Mutating a minibinder against a gamma-butyrobetaine hydroxylase-like domain

The target was gamma-butyrobetaine hydroxylase-like N-terminal domain-containing protein.

Target sequence: MSAAPLVPTELRLRRAERRLEVAWPDGVRHSLPAEYLRAESPSAEVQGHGPGQKKLVSGRRHVGIMALEPVGHYAVRILFDDLHDTGIYSWTVLRRMGEEQEAWWPAYEAELASKGLSRDPSARPDRAEAGGACKTNGCG

Starting binder sequence: DEELVREMKELIEELKKRAKKEGGVLMAMYDEEAGILFFMVDFPSEIFLKIIKVDEKWREEILEAFKETIEAARQ

The two are predicted to dock like this:
Amino acid sequence: MSAAPLVPTELRLRRAERRLEVAWPDGVRHSLPAEYLRAESPSAEVQGHGPGQKKLVSGRRHVGIMALEPVGHYAVRILFDDLHDTGIYSWTVLRRMGEEQEAWWPAYEAELASKGLSRDPSARPDRAEAGGACKTNGCG
Amino acid sequence: DEELVREMKELIEELKKRAKKEGGVLMAMYDEEAGILFFMVDFPSEIFLKIIKVDEKWREEILEAFKETIEAARQ
């Protein structure tokens, strides 16, 4: 059935939870983790410029949302605390992300694993401690 | 719908008090062509955005309730 796009009745972000809650006029409610929104950002930086050019975003387990900015009457821009601010989420995109969450999220995790990537920010390569360099033979 | 308008006025006043106490921001915008009022509250602990289809029957009363918030957002 071809239906007019639904417009949500409320978006709510509790910053400590790092989730965007979306309420819809048909009674559906979705809870979208900030990491999920970041990984599926509709920005060209993530989606690329044509089919099959989507980038695999990693290292974002702890990403938060700093702001929501309405765009016309059809979308919201989401500003993330990793400074990604180019994703404009139409109501259609948000609805689909909510509907596909149970399928897309595990697929995302599996893709990260298959490529040796992690949700965790990369460890600092130079954080190997200079441990064991001191031998105490003469501590007085 | 008089009850809805009353409830919105009460909510706005409570949120104004909270914004003054916590340092938050209230913003509202009305899209005349779509007949939609956007009302957003940006507090340190949370943001919420209400998207309200404005029945023409109550349009003037609803917009009056949000008048100060709309004016503040333009400045």
């Amino acid at each position: 059935m071809s239906a007019a796009p639904l417009v949500p009745t409320e978006l709510r972000l509790r910053r400590a939870e790092r989730r965007l809650e979306v309420a819809w006029p048909d009674g559906v409610r979705h809870s979208l983790p900030a990491e999920y929104l970041r990984a599926e950002s509709p920005s060209a930086e993530v989606q690329g410029h044509g089919p099959g050019q989507k980038k695999l975003v990693s290292g974002r387990r702890h990403v938060g949302i700093m702001a929501l900015e309405p765009v016309g009457h059809y979308a919201v821009r989401i500003l993330f605390d990793d400074l990604h601010d180019t994703g404009i989420y139409s109501w259609t995109v948000l609805r689909r992300m909510g509907e596909e969450q149970e399928a897309w999220w595990p697929a995302y995790e599996a893709e990260l694993a298959s490529k040796g990537l992690s949700r965790d920010p990369s460890a600092r390569p130079d954080r190997a401690e200079a441990g064991g360099a001191c031998k105490t033979n003469g501590c007085g | 719908d008089e009850e809805l308008v009353r409830e919105m006025k009460e909510l706005i006043e409570e949120l104004k008090k909270r914004a003054k106490k916590e340092g938050g921001v209230l913003m509202a915008m009305y899209d005349e062509e779509a007949g939609i009022l956007f009302f957003m509250v940006d507090f340190p602990s949370e943001i919420f955005l209400k998207i309200i289809k404005v029945d023409e029957k109550w349009r003037e009363e609803i917009l009056e309730a949000f008048k100060e918030t709309i004016e503040a957002a333009r400045q």

All structures, and every gain, loss or lack of change described here, were computed rather than measured.

Round 1. Mutating the binder from S to Y at position 45 and E to W at position 46 was predicted to destabilize the complex greatly. Loop position 45 kept its backbone hydrogen bond with target R15. On the binder's third strand, W46 still lay against target R14 but could not replace the glutamate's salt bridge to target R12. Losing that charge pair was a plausible cause, although neither mutation was tested alone.

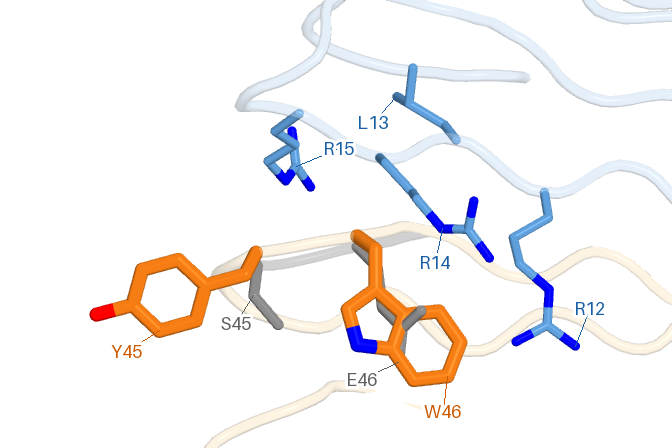
S to Y at position 45 and E to W at position 46 near target R12, R14 and R15, with old side chains gray, new ones orange and target residues blue. The close-ups each come from a single predicted structure, whose polar contacts are dashed; some don't hold up in repeat predictions, and the text doesn't count them.

Round 2. With F to Y at position 48 and K to V at position 53, the modelled interaction got stronger. Both sat on the third strand. Y48 preserved the ring's contact with target R12 and added packing and a hydrogen bond to target E10, although binder K50 lost its salt bridge to that glutamate. V53 met target V7, where lysine had found no lasting partner. The added hydroxyl, the new hydrophobic contact or both could have helped, and the pair entered the working design.

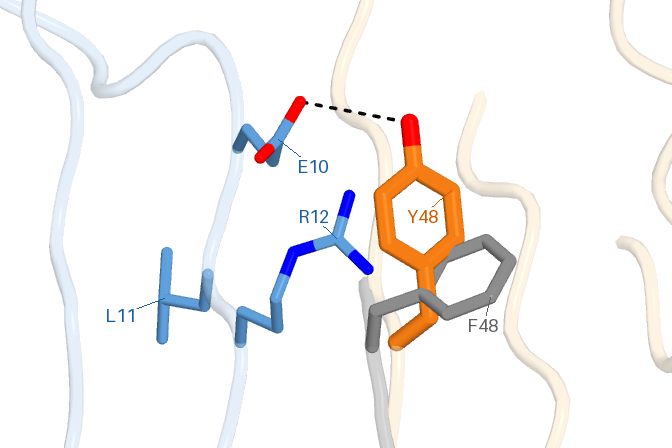
F to Y at position 48, beside target E10, L11 and R12.

Round 3. M to R at position 29 made the design more likely to bind, by the model. The methionine, on the first strand, had rested against target P70, whereas arginine hydrogen-bonded to the backbone of target G72. A long side chain ending in hydrogen-bond donors probably suited this target loop. R29 was carried forward with Y48 and V53.

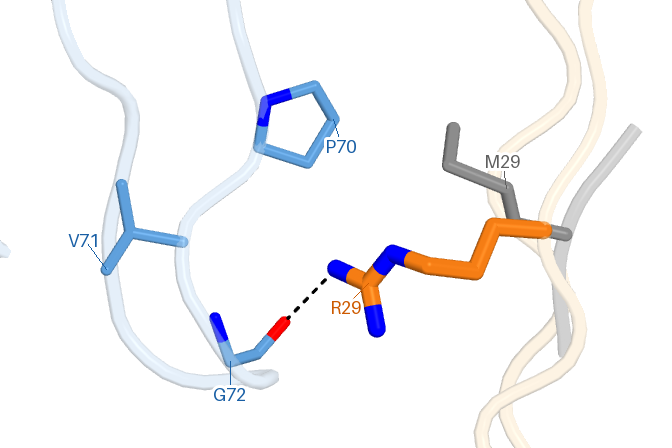
M to R at position 29, beside target P70, V71 and G72.

Round 4. M to F at position 8 and I to F at position 12 together weakened the modelled interaction, and the working design stayed as it was. Both positions lay in the binder's first helix and had no persistent contact with the target before or after. The bulky rings may have disturbed the binder's own packing.

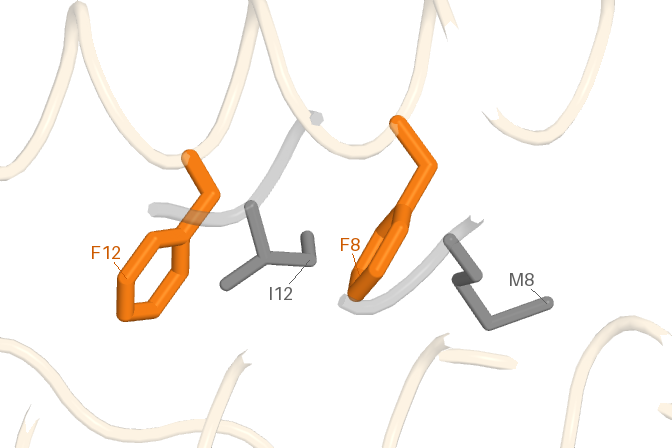
M to F at position 8 and I to F at position 12, with the old binder overlaid on the new pose.

Round 5. On its own, M to F at position 8 was predicted to destabilize the complex. Neither side chain engaged the target. Elsewhere, binder E46 gained a salt bridge to target R14, while binder R18 approached the similarly charged target R12. These mixed shifts gave no clear explanation, but F8 was unfavorable even without F12.

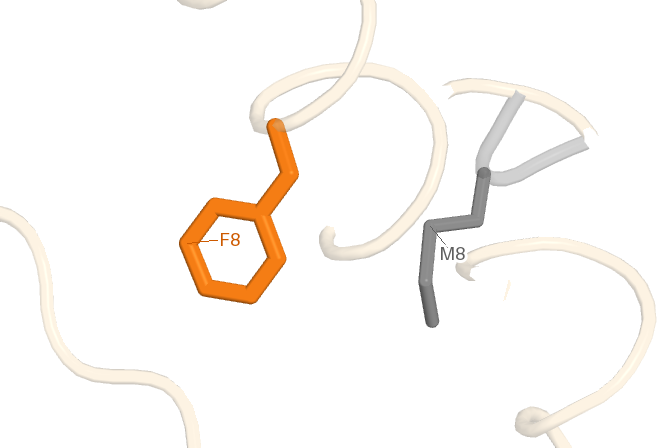
M to F at position 8, with the old binder overlaid on the new pose.

Round 6. After P to W at position 44 and I to Y at position 47, the design was far less likely to bind, by the model. Loop residue P44 had made a backbone hydrogen bond to target R15, which W44 only grazed. I47 had nestled among target L13, R15, A67 and L68. Tyrosine added a hydrogen bond to the L68 backbone but gave up the packing against R15 and A67. Either a poorer fit there or a disturbed loop could have been responsible.

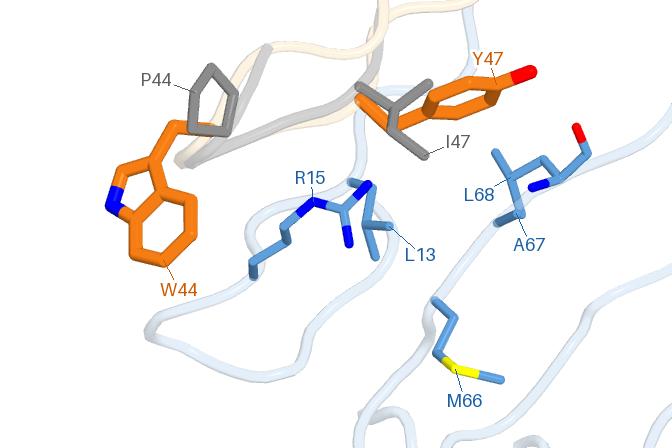
P to W at position 44 and I to Y at position 47, near target L13, R15, A67 and L68.

Round 7. The mutations E to P at position 46 and L to K at position 49 left the modelled interaction much weaker. The variant could not be placed reliably, so its contacts were unknown. In the working design, E46 paired with target R12, and L49 lay against target L11 and P70. Proline removed a charge and tends to disrupt strands, while lysine brought a charge to a hydrophobic site, making both plausible causes.

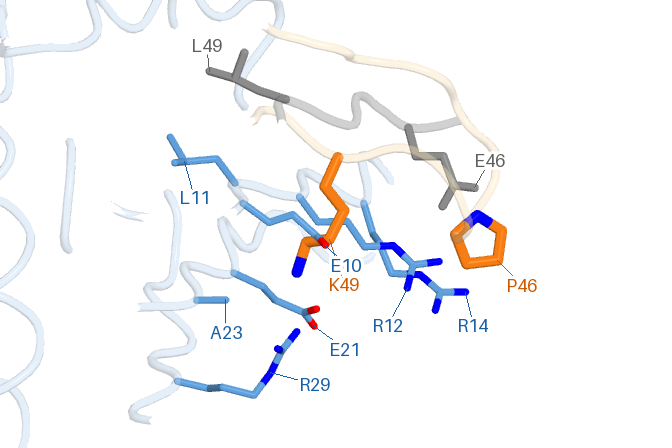
E to P at position 46 and L to K at position 49, overlaid on the earlier pose near target E10, L11, R12 and R14.

Round 8. Combining I to L at position 36 with K to R at position 50 was predicted to destabilize the complex. L36, on the second strand, made fuller contact with target H73 and reached target V7. However, binder D31 lost its hydrogen bond to H73, and binder F38 its packing there. R50 bonded to the backbone of target T9, giving up the salt bridge to target E10 that K50 had regained in the working design. The losses apparently outweighed the gains.

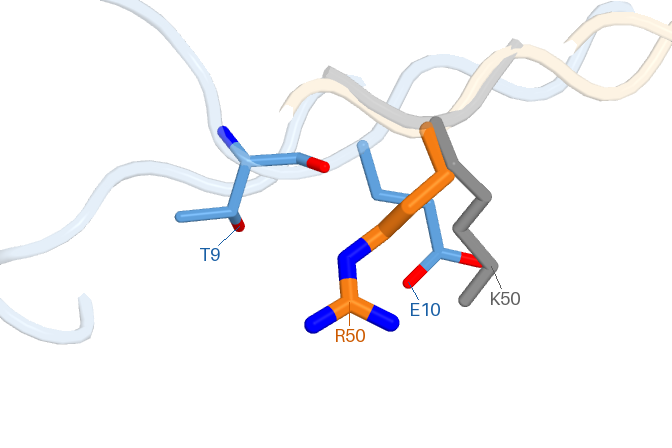
K to R at position 50, beside target T9 and E10.

Round 9. M to Q at position 40 and I to V at position 52 left the modelled interaction essentially unchanged. On the second strand, Q40 turned a glancing contact with target L68 into a hydrogen bond to its backbone, while position 52 stayed out of the interface. Binder D31 lost its hydrogen bond to target H73, and binder D42 its salt bridge to target R15, perhaps cancelling the gain. Neither mutation was kept.

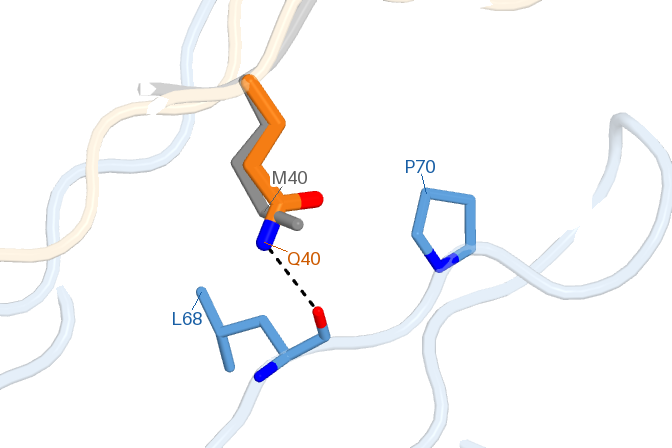
M to Q at position 40, beside target L68 and P70.

Round 10. By the model, L to I at position 26 made the design less likely to bind. This first-strand position had no lasting target partner with either residue. Some packing appeared elsewhere, but binder D31 lost its hydrogen bond to target H73, so the altered side-chain branching may have acted indirectly.

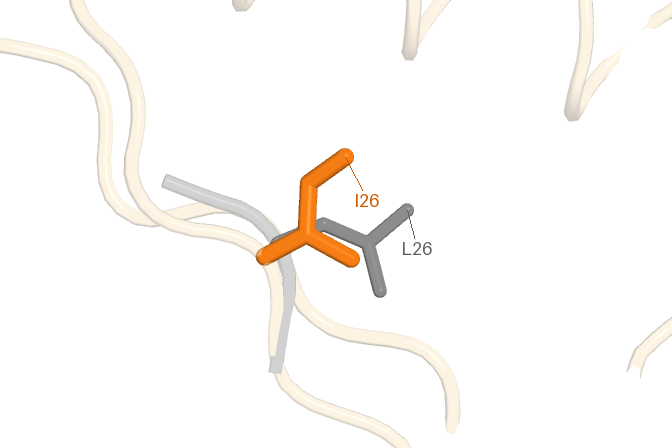
L to I at position 26, with no target residue near enough to show.

Round 11. D to W at position 42 and Y to S at position 48 were predicted to destabilize the complex severely. W42 touched target A67 but forfeited the salt bridge to target R15, and neighboring binder F43 lost its backbone hydrogen bond to that arginine. S48 bonded to target E10, but no longer covered or hydrogen-bonded to target R12 as Y48 did in the working design. Loosening the hold on both arginines probably explained the large effect.

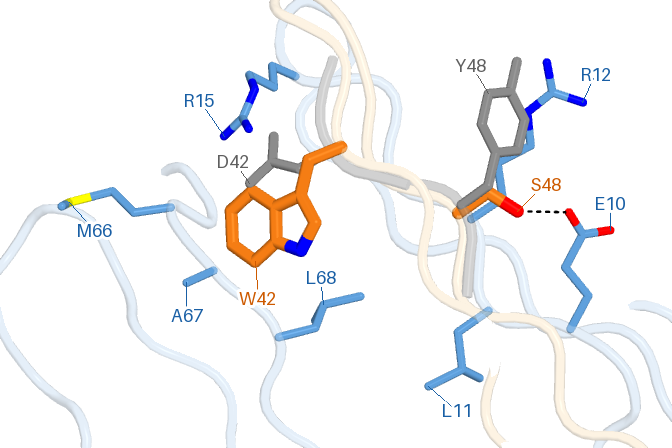
D to W at position 42 and Y to S at position 48, near target E10, R12, R15 and A67.

Round 12. With I to F at position 12 alone, the modelled interaction got weaker. This helix position again stayed clear of the target, so direct contacts did not explain the result. Each phenylalanine from round 4 had now proved unfavorable separately, consistent with a helix that accommodated rings poorly at these sites.

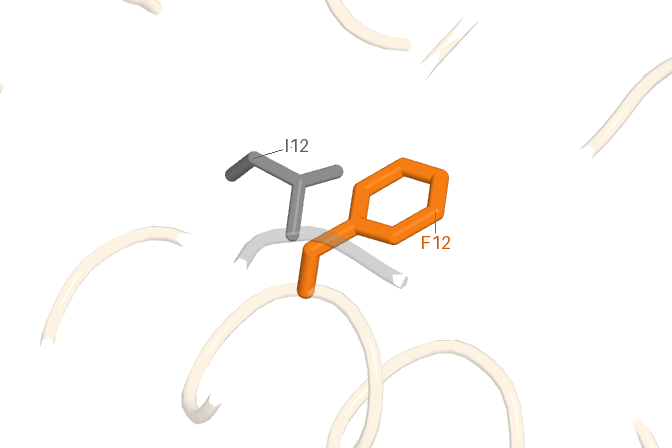
I to F at position 12, with the old binder overlaid on the new pose.

Round 13. A variant carrying Y to R at position 48 and K to R at position 50 was less likely to bind, by the model. R48 formed a salt bridge with target E10 but also put a positive charge beside target R12. R50 still touched E10 without the lysine's salt bridge. In effect, the charge pair had only moved, probably at the price of added repulsion.

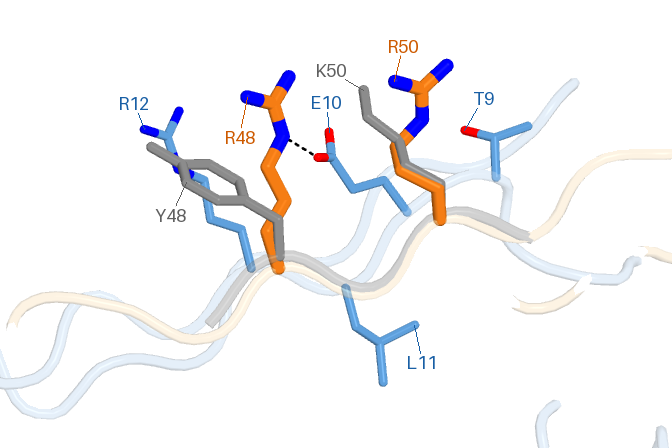
Y to R at position 48 and K to R at position 50, near target E10 and R12.

Round 14. The modelled interaction weakened with G to K at position 35 and V to I at position 41. Neither second-strand position held a target contact before or after. Binder E46 gained contacts with target R12 and R14, while binder D31 lost its hydrogen bond to target H73. Replacing a flexible glycine might have strained the nearby turn, but the contacts did not settle the cause.

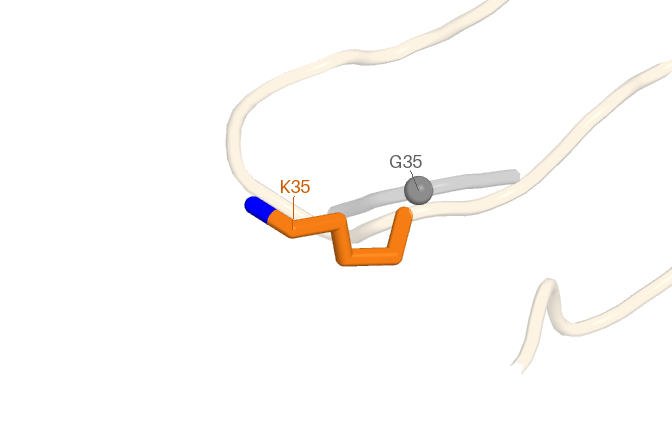
G to K at position 35, with no target residue near enough to show.

Round 15. D to L at position 31 and I to E at position 47 made the design much less likely to bind, by the model. L31 touched target G72 and H73 without the aspartate's hydrogen bond, and binder R29 and F38 lost their respective contacts with those residues. E47 gained a salt bridge to target R15 and a hydrogen bond to the backbone of target L68, yet packed less widely than isoleucine. Burying a carboxylate among leucines may have cost more than those bonds repaid, though position 31 could also have been responsible.

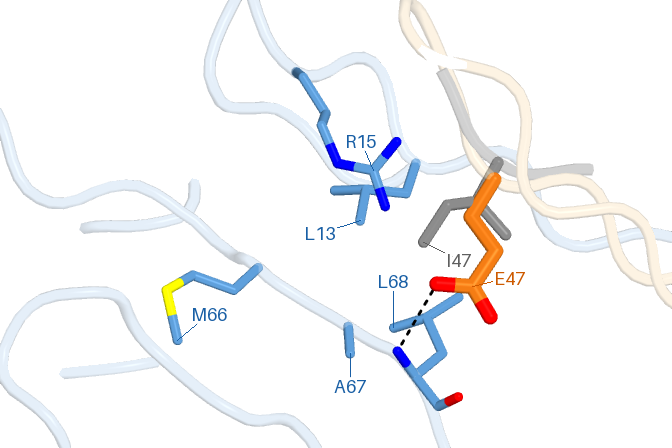
I to E at position 47, near target L13, R15, A67 and L68.

Round 16. P to A at position 44 and S to K at position 45 were predicted to destabilize the complex. Both loop positions kept their backbone hydrogen bonds to target R15, so the contacts offered no clear reason. A more flexible loop, or a lysine near the target's arginines, might have been unfavorable.

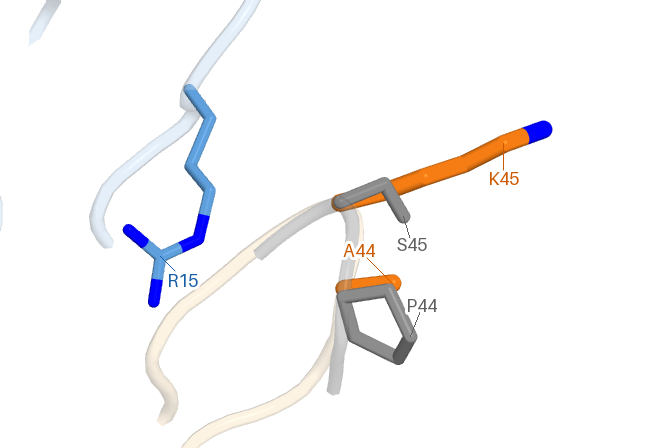
P to A at position 44 and S to K at position 45, beside target R15.

Round 17. When R to E at position 29 accompanied P to A at position 44, the modelled interaction got weaker. A44 retained its backbone bond to target R15, but E29 lost the arginine's bond to target G72. Glutamate is shorter and normally cannot donate a side-chain hydrogen bond, which fitted round 3, although a cost from A44 could not be excluded.

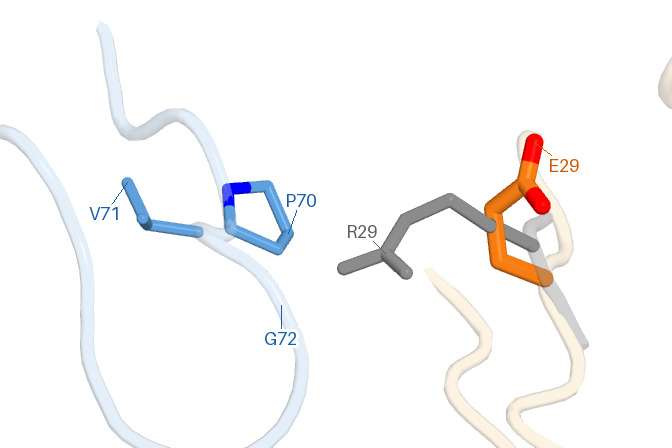
R to E at position 29, beside target P70, V71 and G72.

The best design overall was the working design from round 3, carrying M to R at position 29, F to Y at position 48 and K to V at position 53. By the model, it was far more likely to bind than the starting design, and its interface was predicted with confidence.

Final binder sequence: DEELVREMKELIEELKKRAKKEGGVLMARYDEEAGILFFMVDFPSEIYLKIIVVDEKWREEILEAFKETIEAARQ

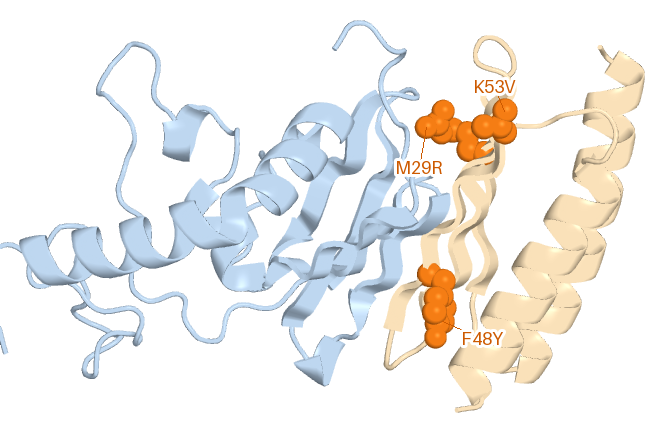
The whole final complex, with the target pale blue, the binder pale orange and side chains that differ from the start as orange spheres.

The predictions favored a binder that paired its backbone with the target's strand, with binder positions 45, 47, 49 and 51 bonding to target R15, L13, L11 and T9, respectively. Hydrophobic side chains supported this pairing: binder I47 among target L13, A67 and L68, binder L49 against target L11 and P70, and binder I51 against target V7, P8 and W91. Complementary charges lay alongside, with binder D42, E46 and K50 facing target R15, R12 and E10, and binder Y48 offered target R12 an uncharged ring capable of hydrogen bonding.

At the target's G72 and H73 loop, the predictions favored a long hydrogen-bond donor at binder position 29, the only gain traced to a single mutation, accompanied by polar D31 and aromatic F38. They disfavored phenylalanine at binder positions 8 and 12 and isoleucine at 26, all outside the interface. On the less certain evidence of paired mutations, they also disfavored removing the binder's acids at 31, 42 or 46, replacing its proline at 44 or lysine at 50, putting tyrosine at 47, and introducing charge at 47, 48 or 49.